Mutational analysis of a minibinder designed against a bacterial transcriptional repressor

A methionine on a helix, with two tyrosines nearby, marks the surface examined here on a transcriptional repressor from Pseudomonadota. A script introduced mutations into a 65-residue helical minibinder, and each variant was built from the current lead and compared with it. All structures and effects on binding were computed, not measured.

Target sequence: MPHTHTNTHSLTDPLMDKVANKCAENGARLTPKRSKLLACLLKSNHALSAYEIIDLFKQQNDENISAMSAYRILEFLEEQQLVHKLQLANKYIACKHIACDHSHETSQFLICIKCSKVREVSIDKAVVEAISHNVTDAGFTLASRQLEVNCVCDKCTQL

Starting binder sequence: GLSPEERKYLFAKNLLREPVKEKVSEKQFKETAKELMQYVKKDSKKLRKEVKKLIKKAYKKLKAQ

Predicted starting complex, target first:
């Protein structure tokens, strides 16, 4: 009976093991390159452009990644709900809820316009309903499960 | 909705806007273009021609900066 255990990533990062298992439950594989790119985003508390991620990947892994590979990996990570693309900023962040069970109705992303610090928060259902009501009154329907809000963070407010 | 080739065309179009916005080097752009042509290598001649057109237009914009 062949006895091949090539689980090279399960012992080095408990968070990444959880992420890999969740990907596998969806029929997807968190390859080493996908894991390394996600790790770049997890280490940052600022939103990053795809090219900032490429530079950070090289810095952290001593390994180049092409723009094509980076965008395909970011697309995969978005599909797995591990990464959010901030459409207005054209930047990416790691999902705060990677390690927990999901079942969030709507996430709110608070983006500091002065320093680009990002924080993901849960939004009360009553607030979502009020926003939806205003959107409906204007002749639109709320289509996104995530809301991006330009803000000023506490540190930038005190300067 | 979108066919596989339509999705690849849109991916190529979106991808090629980023090098111009980021003002990447000519070398980085050519590497991206080469990989994009590999990505559509097995697709129809029509798609490959359209992707080549996108590459040429983006390269002209990059050089015009």
């Amino acid at each position: 009976m062949p006895h091949t255990h090539t689980n090279t990533h399960s012992l080095t990062d408990p968070l990444m093991d959880k992420v890999a298992n969740k990907c596998a439950e969806n029929g997807a594989r968190l390859t080493p390159k996908r894991s390394k790119l996600l790790a770049c985003l997890l280490k940052s508390n600022h939103a990053l452009s795809a090219y900032e991620i490429i530079d950070l990947f090289k810095q952290q892994n001593d390994e180049n990644i092409s723009a094509m590979s980076a965008y395909r990996i970011l697309e995969f990570l978005e599909e797995q709900q591990l990464v959010h693309k901030l459409q207005l900023a054209n930047k990416y962040i790691a999902c705060k809820h990677i390690a927990c069970d999901h079942s969030h109705e709507t996430s709110q992303f608070l983006i500091c316009i002065k320093c680009s610090k990002v924080r993901e928060v849960s939004i009360d259902k009553a607030v979502v309903e009020a926003i939806s009501h205003n959107v409906t009154d204007a002749g639109f329907t709320l289509a996104s499960r995530q809301l991006e809000v330009n803000c000023v963070c506490d540190k930038c407010t005190q300067l | 909705g979108l066919s596989p080739e339509e999705r690849k065309y849109l991916f190529a179009k979106n991808l090629l806007r980023e090098p111009v916005k980021e003002k990447v080097s000519e070398k980085q752009f050519k590497e991206t273009a080469k990989e994009l042509m590999q990505y559509v290598k097995k697709d129809s001649k029509k798609l490959r021609k359209e992707v080549k057109k996108l590459i040429k237009k983006a390269y002209k914009k990059l050089k015009a900066q």

L15->M + Y39->W scored above the starting design and became the current lead. The starting binder could not be placed reliably on the target, so it had no contacts to compare. In the variant, M15 on binder helix 1 lay against target A67, M68 and Y71, while W39 on helix 2 also met target M68. Nonpolar side chains from two helices plausibly suited this hydrophobic patch, although the comparison did not separate their contributions.

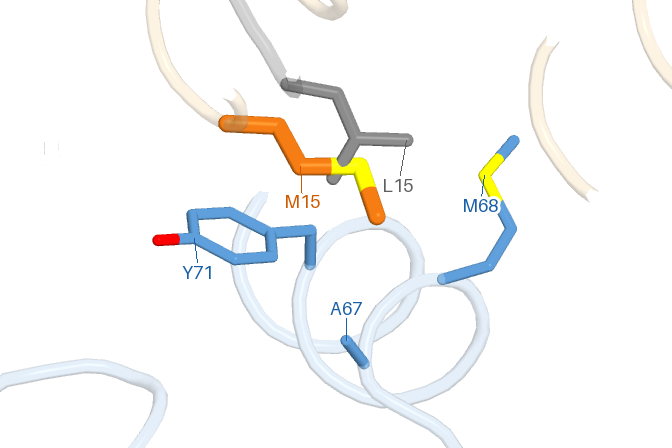
L15->M beside target A67, M68 and Y71, with the old side chain in gray, the new one in orange and target residues in blue. Here and below, any dashes link polar atoms that lie close in one sampled model; the text counts only contacts that most of the models share.

P19->M + E22->L, both on helix 1, left the score essentially unchanged and was not kept. Methionine rested on target Y51 as proline had. Leucine still touched target S49 and Y51, giving up the glutamate's hydrogen bond to S49 but removing a negative charge near target E52. Binder E18 also shifted from target Y51 toward Y71 and K85. These gains and losses may have cancelled.

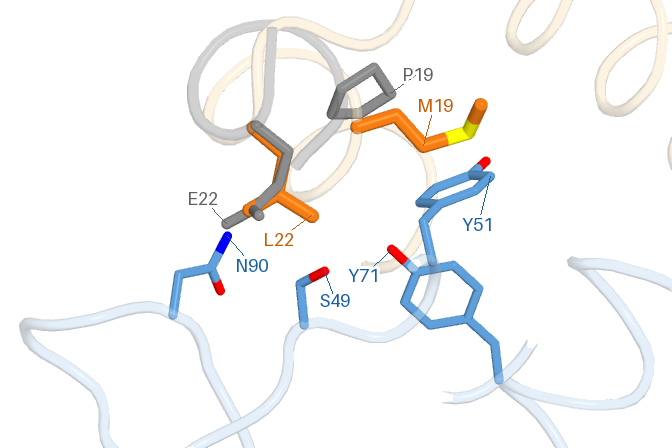
P19->M + E22->L with target S49, Y51, Y71 and N90, the old binder superimposed on the new pose.

R7->F, on helix 1, was predicted to impair binding severely. The arginine had no persistent target contact, yet the variant no longer adopted a reliable binding mode, so direct contacts did not explain the result. One possibility is that a positive charge helped orient the binder near the acidic target residues E75 and E79.

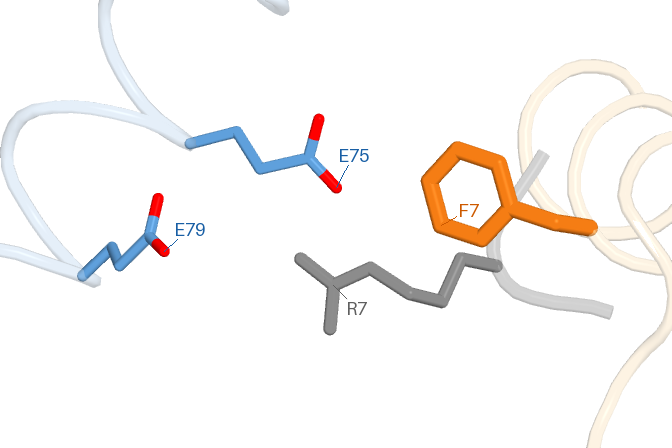
R7->F with target E75 and E79.

E18->S, on helix 1, was computed to be neutral and was set aside. The glutamate had touched target Y51 and N90 and hydrogen-bonded to N90, whereas serine retained only the Y51 contact. The glutamate's bond apparently offered little net benefit in this setting.

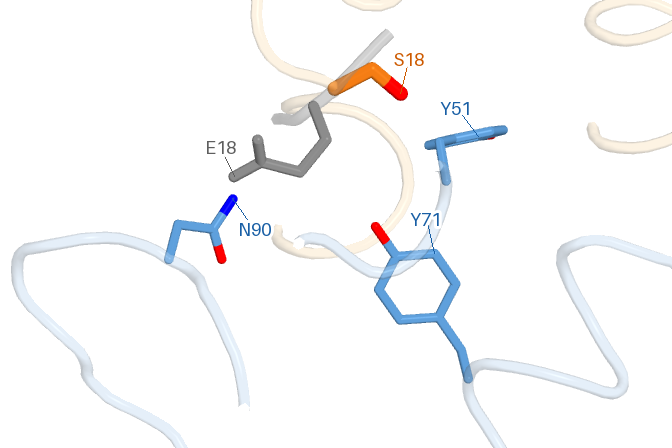
E18->S with target Y51, Y71 and N90.

P19->L was superior by the score and was carried forward. Both residues lay against target Y51. Elsewhere, binder E22 was no longer close to the like-charged target E52, while binder M15 and E18 lost contact with target A67 and Y51, respectively. Leucine may have fitted the tyrosine ring better or favored a more regular helix 1. Methionine had brought no gain here, but it had been tested only alongside another mutation.

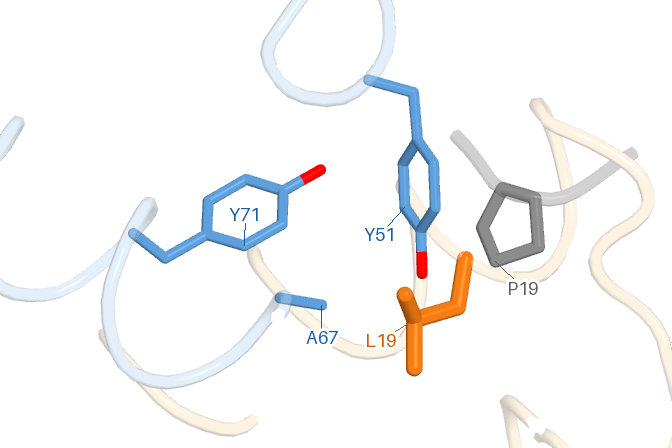
P19->L with target Y51, A67 and Y71.

L19->F + E22->T scored below the current lead. Both positions remained in contact with target Y51, and phenylalanine additionally reached target A67, so wider contact did not guarantee a better score. The rigid ring may have fitted poorly, or the short, beta-branched threonine may have suited the helix less well; the two effects could not be separated.

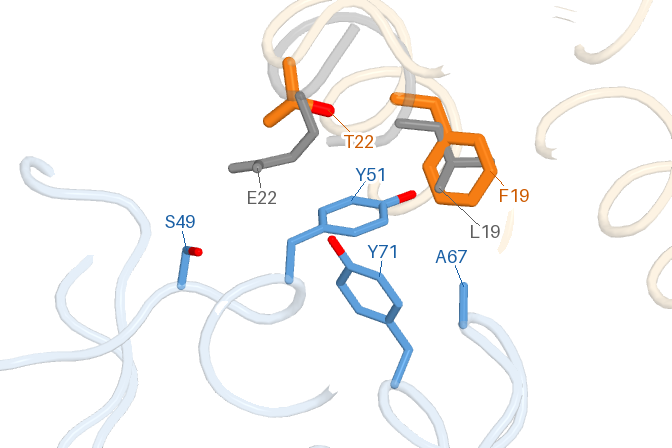
L19->F + E22->T with target S49, Y51, A67 and Y71.

R7->F, now tested with L19 in place, was computed to be strongly unfavorable. As before, the arginine lacked a stable partner on the target, and the variant's placement became uncertain. The repeat suggested that the penalty did not depend on the residue at binder position 19.

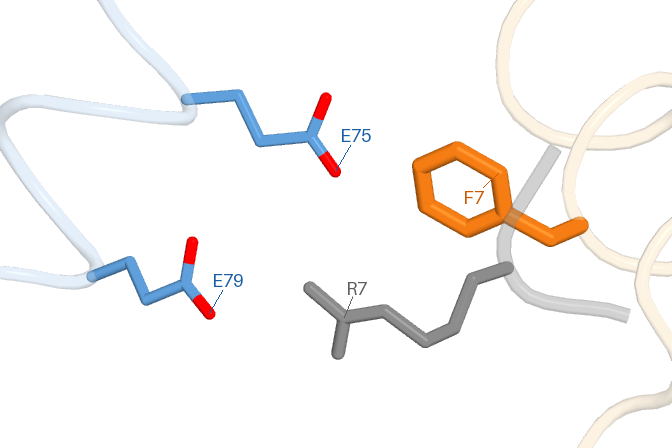
R7->F near target E75 and E79.

K21->R, on helix 1, was predicted to improve binding and entered the current lead. Lysine had only grazed target N90. Arginine lay against N90 and hydrogen-bonded to the backbone of target Q87 and L88, and binder E22 gained a hydrogen bond to target N90. Since the charge was unchanged, the benefit probably came from the guanidinium group, whose spread of donors can span neighboring carbonyls in a loop.

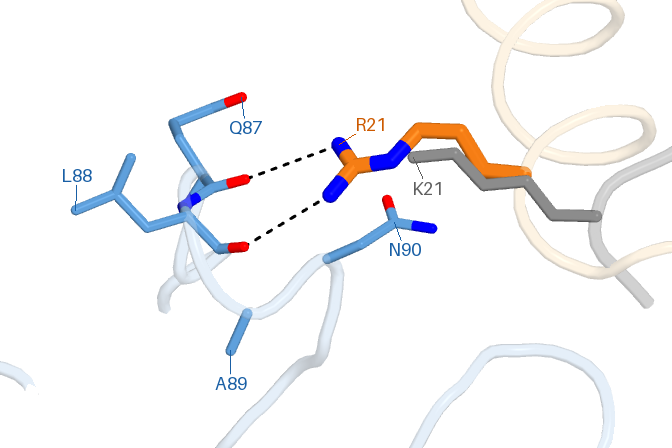
K21->R with target Q87, L88, A89 and N90.

V24->A + L36->F scored far below the current lead. In the loop after binder helix 1, alanine nearly lost the contact that valine had made with target Y51. On helix 2, phenylalanine met target M68 as leucine had. New contacts from binder M15 to target A67 and from binder Q28 to target Y51 did not compensate. Uncovering the tyrosine, crowding the methionine, or both could have been responsible.

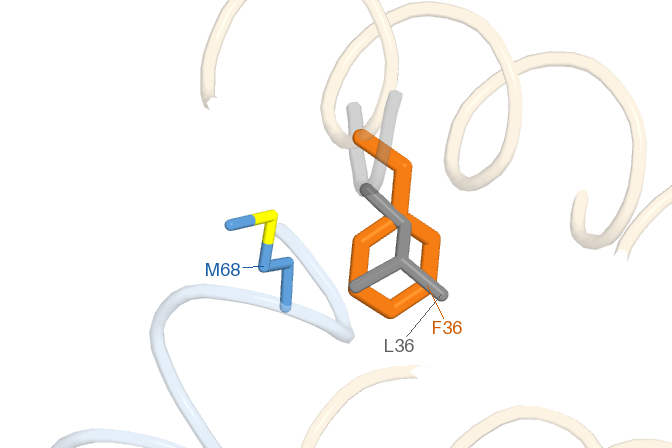
L36->F with target M68.

L47->Y, on helix 3, made no appreciable difference to the score and was not retained. Neither residue engaged the target consistently, as expected of a position outside the interface. The hydrogen bond from binder E22 to target N90 disappeared without evident cost.

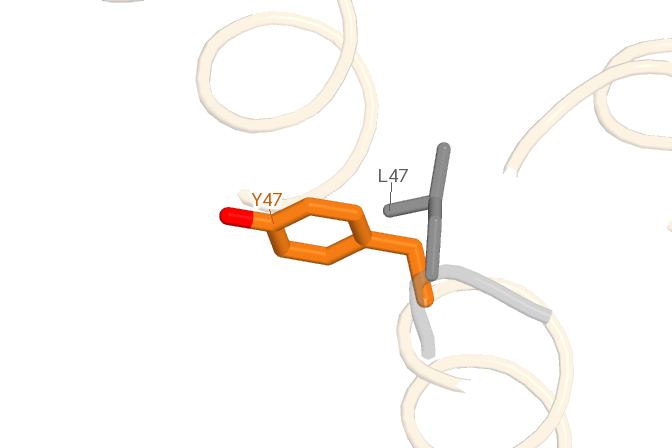
L47->Y, with no target residue close enough to be drawn.

F11->Y + L36->E was markedly inferior by the score. F11 on binder helix 1 had rested against target Y71, R72 and E75, and binder L36 against target M68, but no dependable complex was obtained for the variant. Both mutations added polarity at packing positions, where burying a hydroxyl or carboxylate is likely to be costly. Neither could be blamed individually.

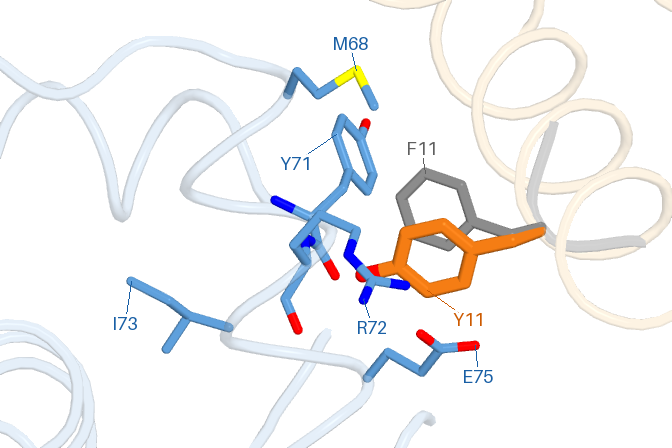
F11->Y with target M68, Y71, R72, I73 and E75, the variant superimposed on the earlier design's pose.

Q28->I, on helix 2, was computed to be unfavorable. Like glutamine, isoleucine made only marginal contact with target Y51, so the added hydrophobicity bought no packing. Binder E22 lost its hydrogen bond to target N90, but that loss had been harmless with L47->Y, leaving the cause unclear.

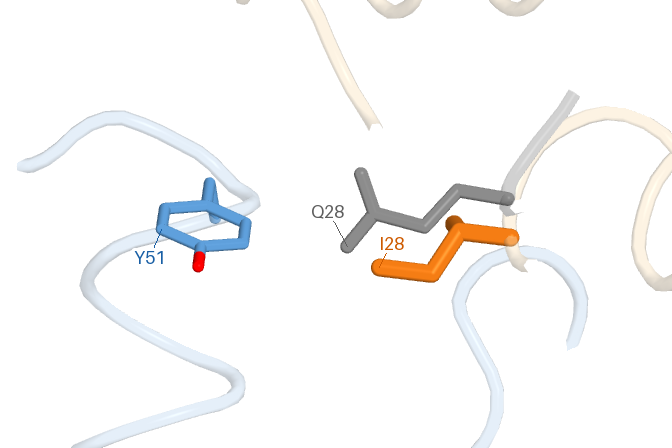
Q28->I with target Y51.

W39->M was predicted to impair binding greatly. Tryptophan had covered target M68 and R72, both of which methionine scarcely reached. Among other shifts, binder F11 lost its contact with target E75. This single mutation showed the importance of position 39, probably because a broad indole can lie against a methionine and an arginine at once.

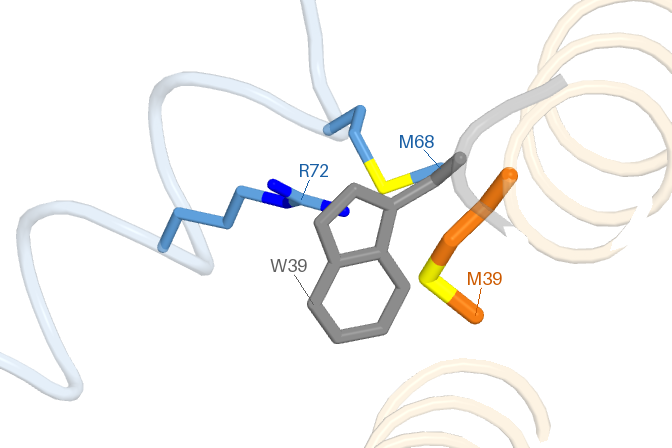
W39->M with target M68 and R72.

E22->S scored below the current lead. Glutamate had lain against target Y51 and hydrogen-bonded to target N90, whereas serine only brushed Y51. The hydroxyl-bearing side chain was presumably too short for either role.

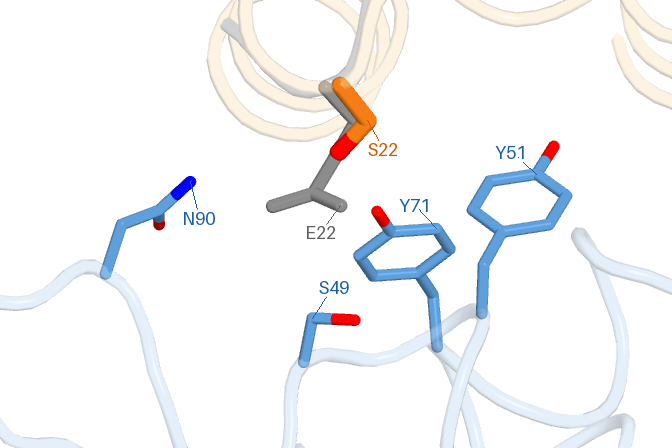
E22->S with target S49, Y51, Y71 and N90.

E22->A was likewise inferior by the score. Alanine lost both interactions and kept just a glancing contact with target N90. Given that leucine had been tolerated in a double mutant, sufficient length to cover target Y51 may have mattered more here than charge.

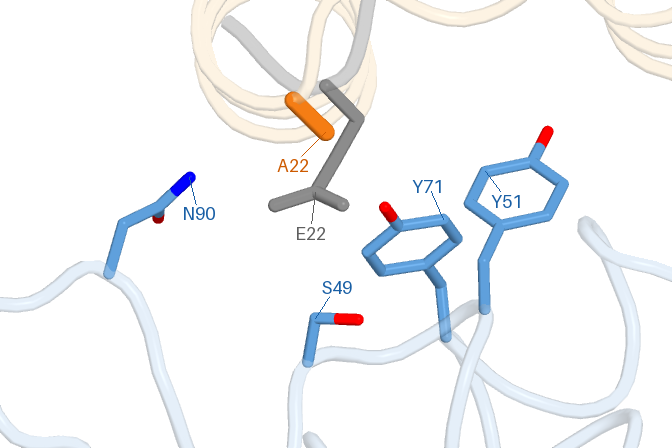
E22->A with target S49, Y51, Y71 and N90.

M15->L, a return to the starting residue, scored level with the current lead, and M15 was kept. Both side chains contacted target M68 and Y71, and binder R21 gained a hydrogen bond to target N90. This tolerance suggested that Y39->W had supplied most of the initial gain, although the reversion was made in a later background.

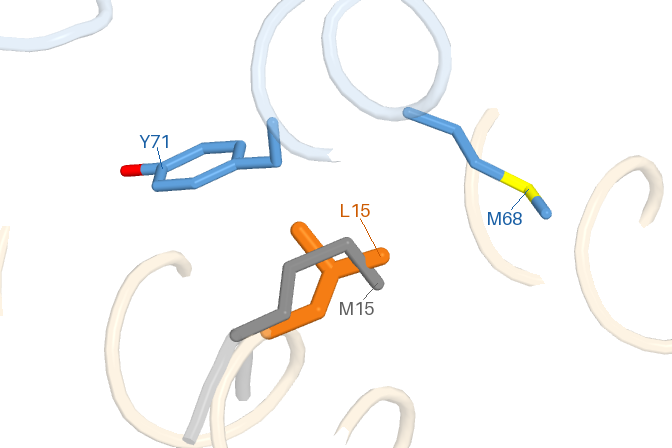
M15->L with target M68 and Y71.

E18->S, now tested with L19 and R21 present, was computed to be favorable and was adopted. In this background, glutamate had contacted target Y71, formed a salt bridge with target K85 and hydrogen-bonded to target N90. Serine kept the Y71 contact and hydrogen-bonded to K85 and N90, and its backbone also bonded to N90. Binder E22 exchanged its bond to N90 for one to the backbone of target Y51 and met target S49, while binder Q28 settled against Y51. The smaller residue may have allowed a closer approach that outweighed the lost salt bridge. Its earlier neutrality indicated that the benefit depended on the surrounding sequence.

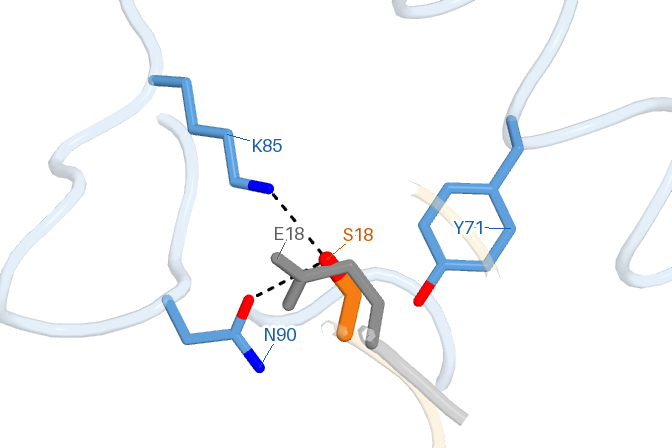
E18->S with target Y71, K85 and N90.

D43->L, in the loop between binder helices 2 and 3, was predicted to leave binding about the same and was not kept. Neither side chain had a lasting contact with the target, which probably explained why the loss of a charge mattered so little.

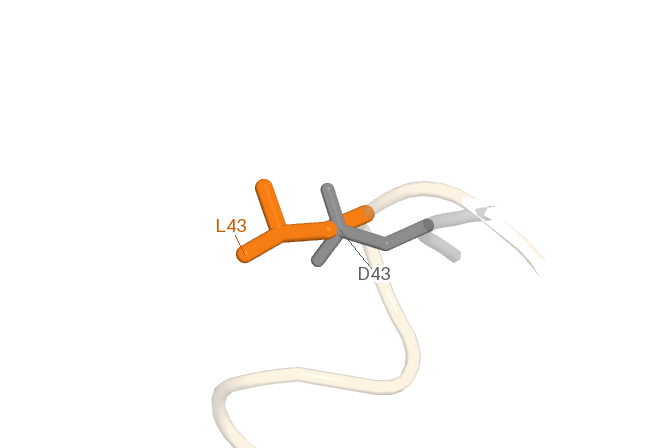
D43->L, with no target residue near enough to be shown.

The best design overall was L15->M + E18->S + P19->L + K21->R + Y39->W. It scored far above the starting design, and its interface was predicted with confidence.

Final binder sequence: GLSPEERKYLFAKNMLRSLVREKVSEKQFKETAKELMQWVKKDSKKLRKEVKKLIKKAYKKLKAQ

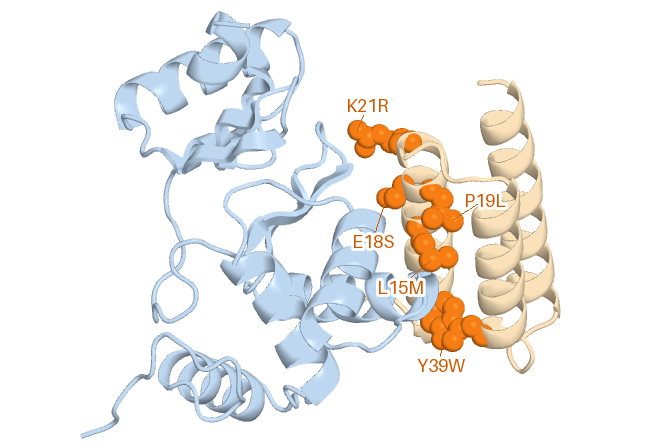
The final complex, with the target in pale blue, the binder in pale orange and side chains that differ from the start as orange spheres.

Taken together, the predictions favored a binder that covered target M68, Y71 and R72 with nonpolar side chains from two helices. The clearest preference there was for a large aromatic residue, tryptophan, at binder position 39. Methionine and leucine served equally at position 15, with binder F11 and L36 completing the patch. At its edge, binder T32 touched target A67 and binder E35 hydrogen-bonded to target S66, though neither was varied. Around target Y51, the favored arrangement comprised leucine at binder position 19, a long side chain such as glutamate at 22, valine at 24 and glutamine at 28.

On the polar side of the site, the predictions favored arginine at binder position 21, reaching the backbone of target Q87 and L88. With L19 and R21 in place, they also favored a small hydrogen-bonding serine at binder position 18, facing target K85 and N90. Arginine was preferred at binder position 7, where it formed a salt bridge with target E79 in the final model. The predictions argued against phenylalanine at 7, short residues at 22, isoleucine at 28 and the slimmer methionine at 39. They also disfavored three paired changes: added polarity at 11 and 36, a smaller residue at 24 with a larger one at 36, and phenylalanine at 19 with threonine at 22. The mutations tested away from the interface, at 43 and 47, offered no predicted benefit.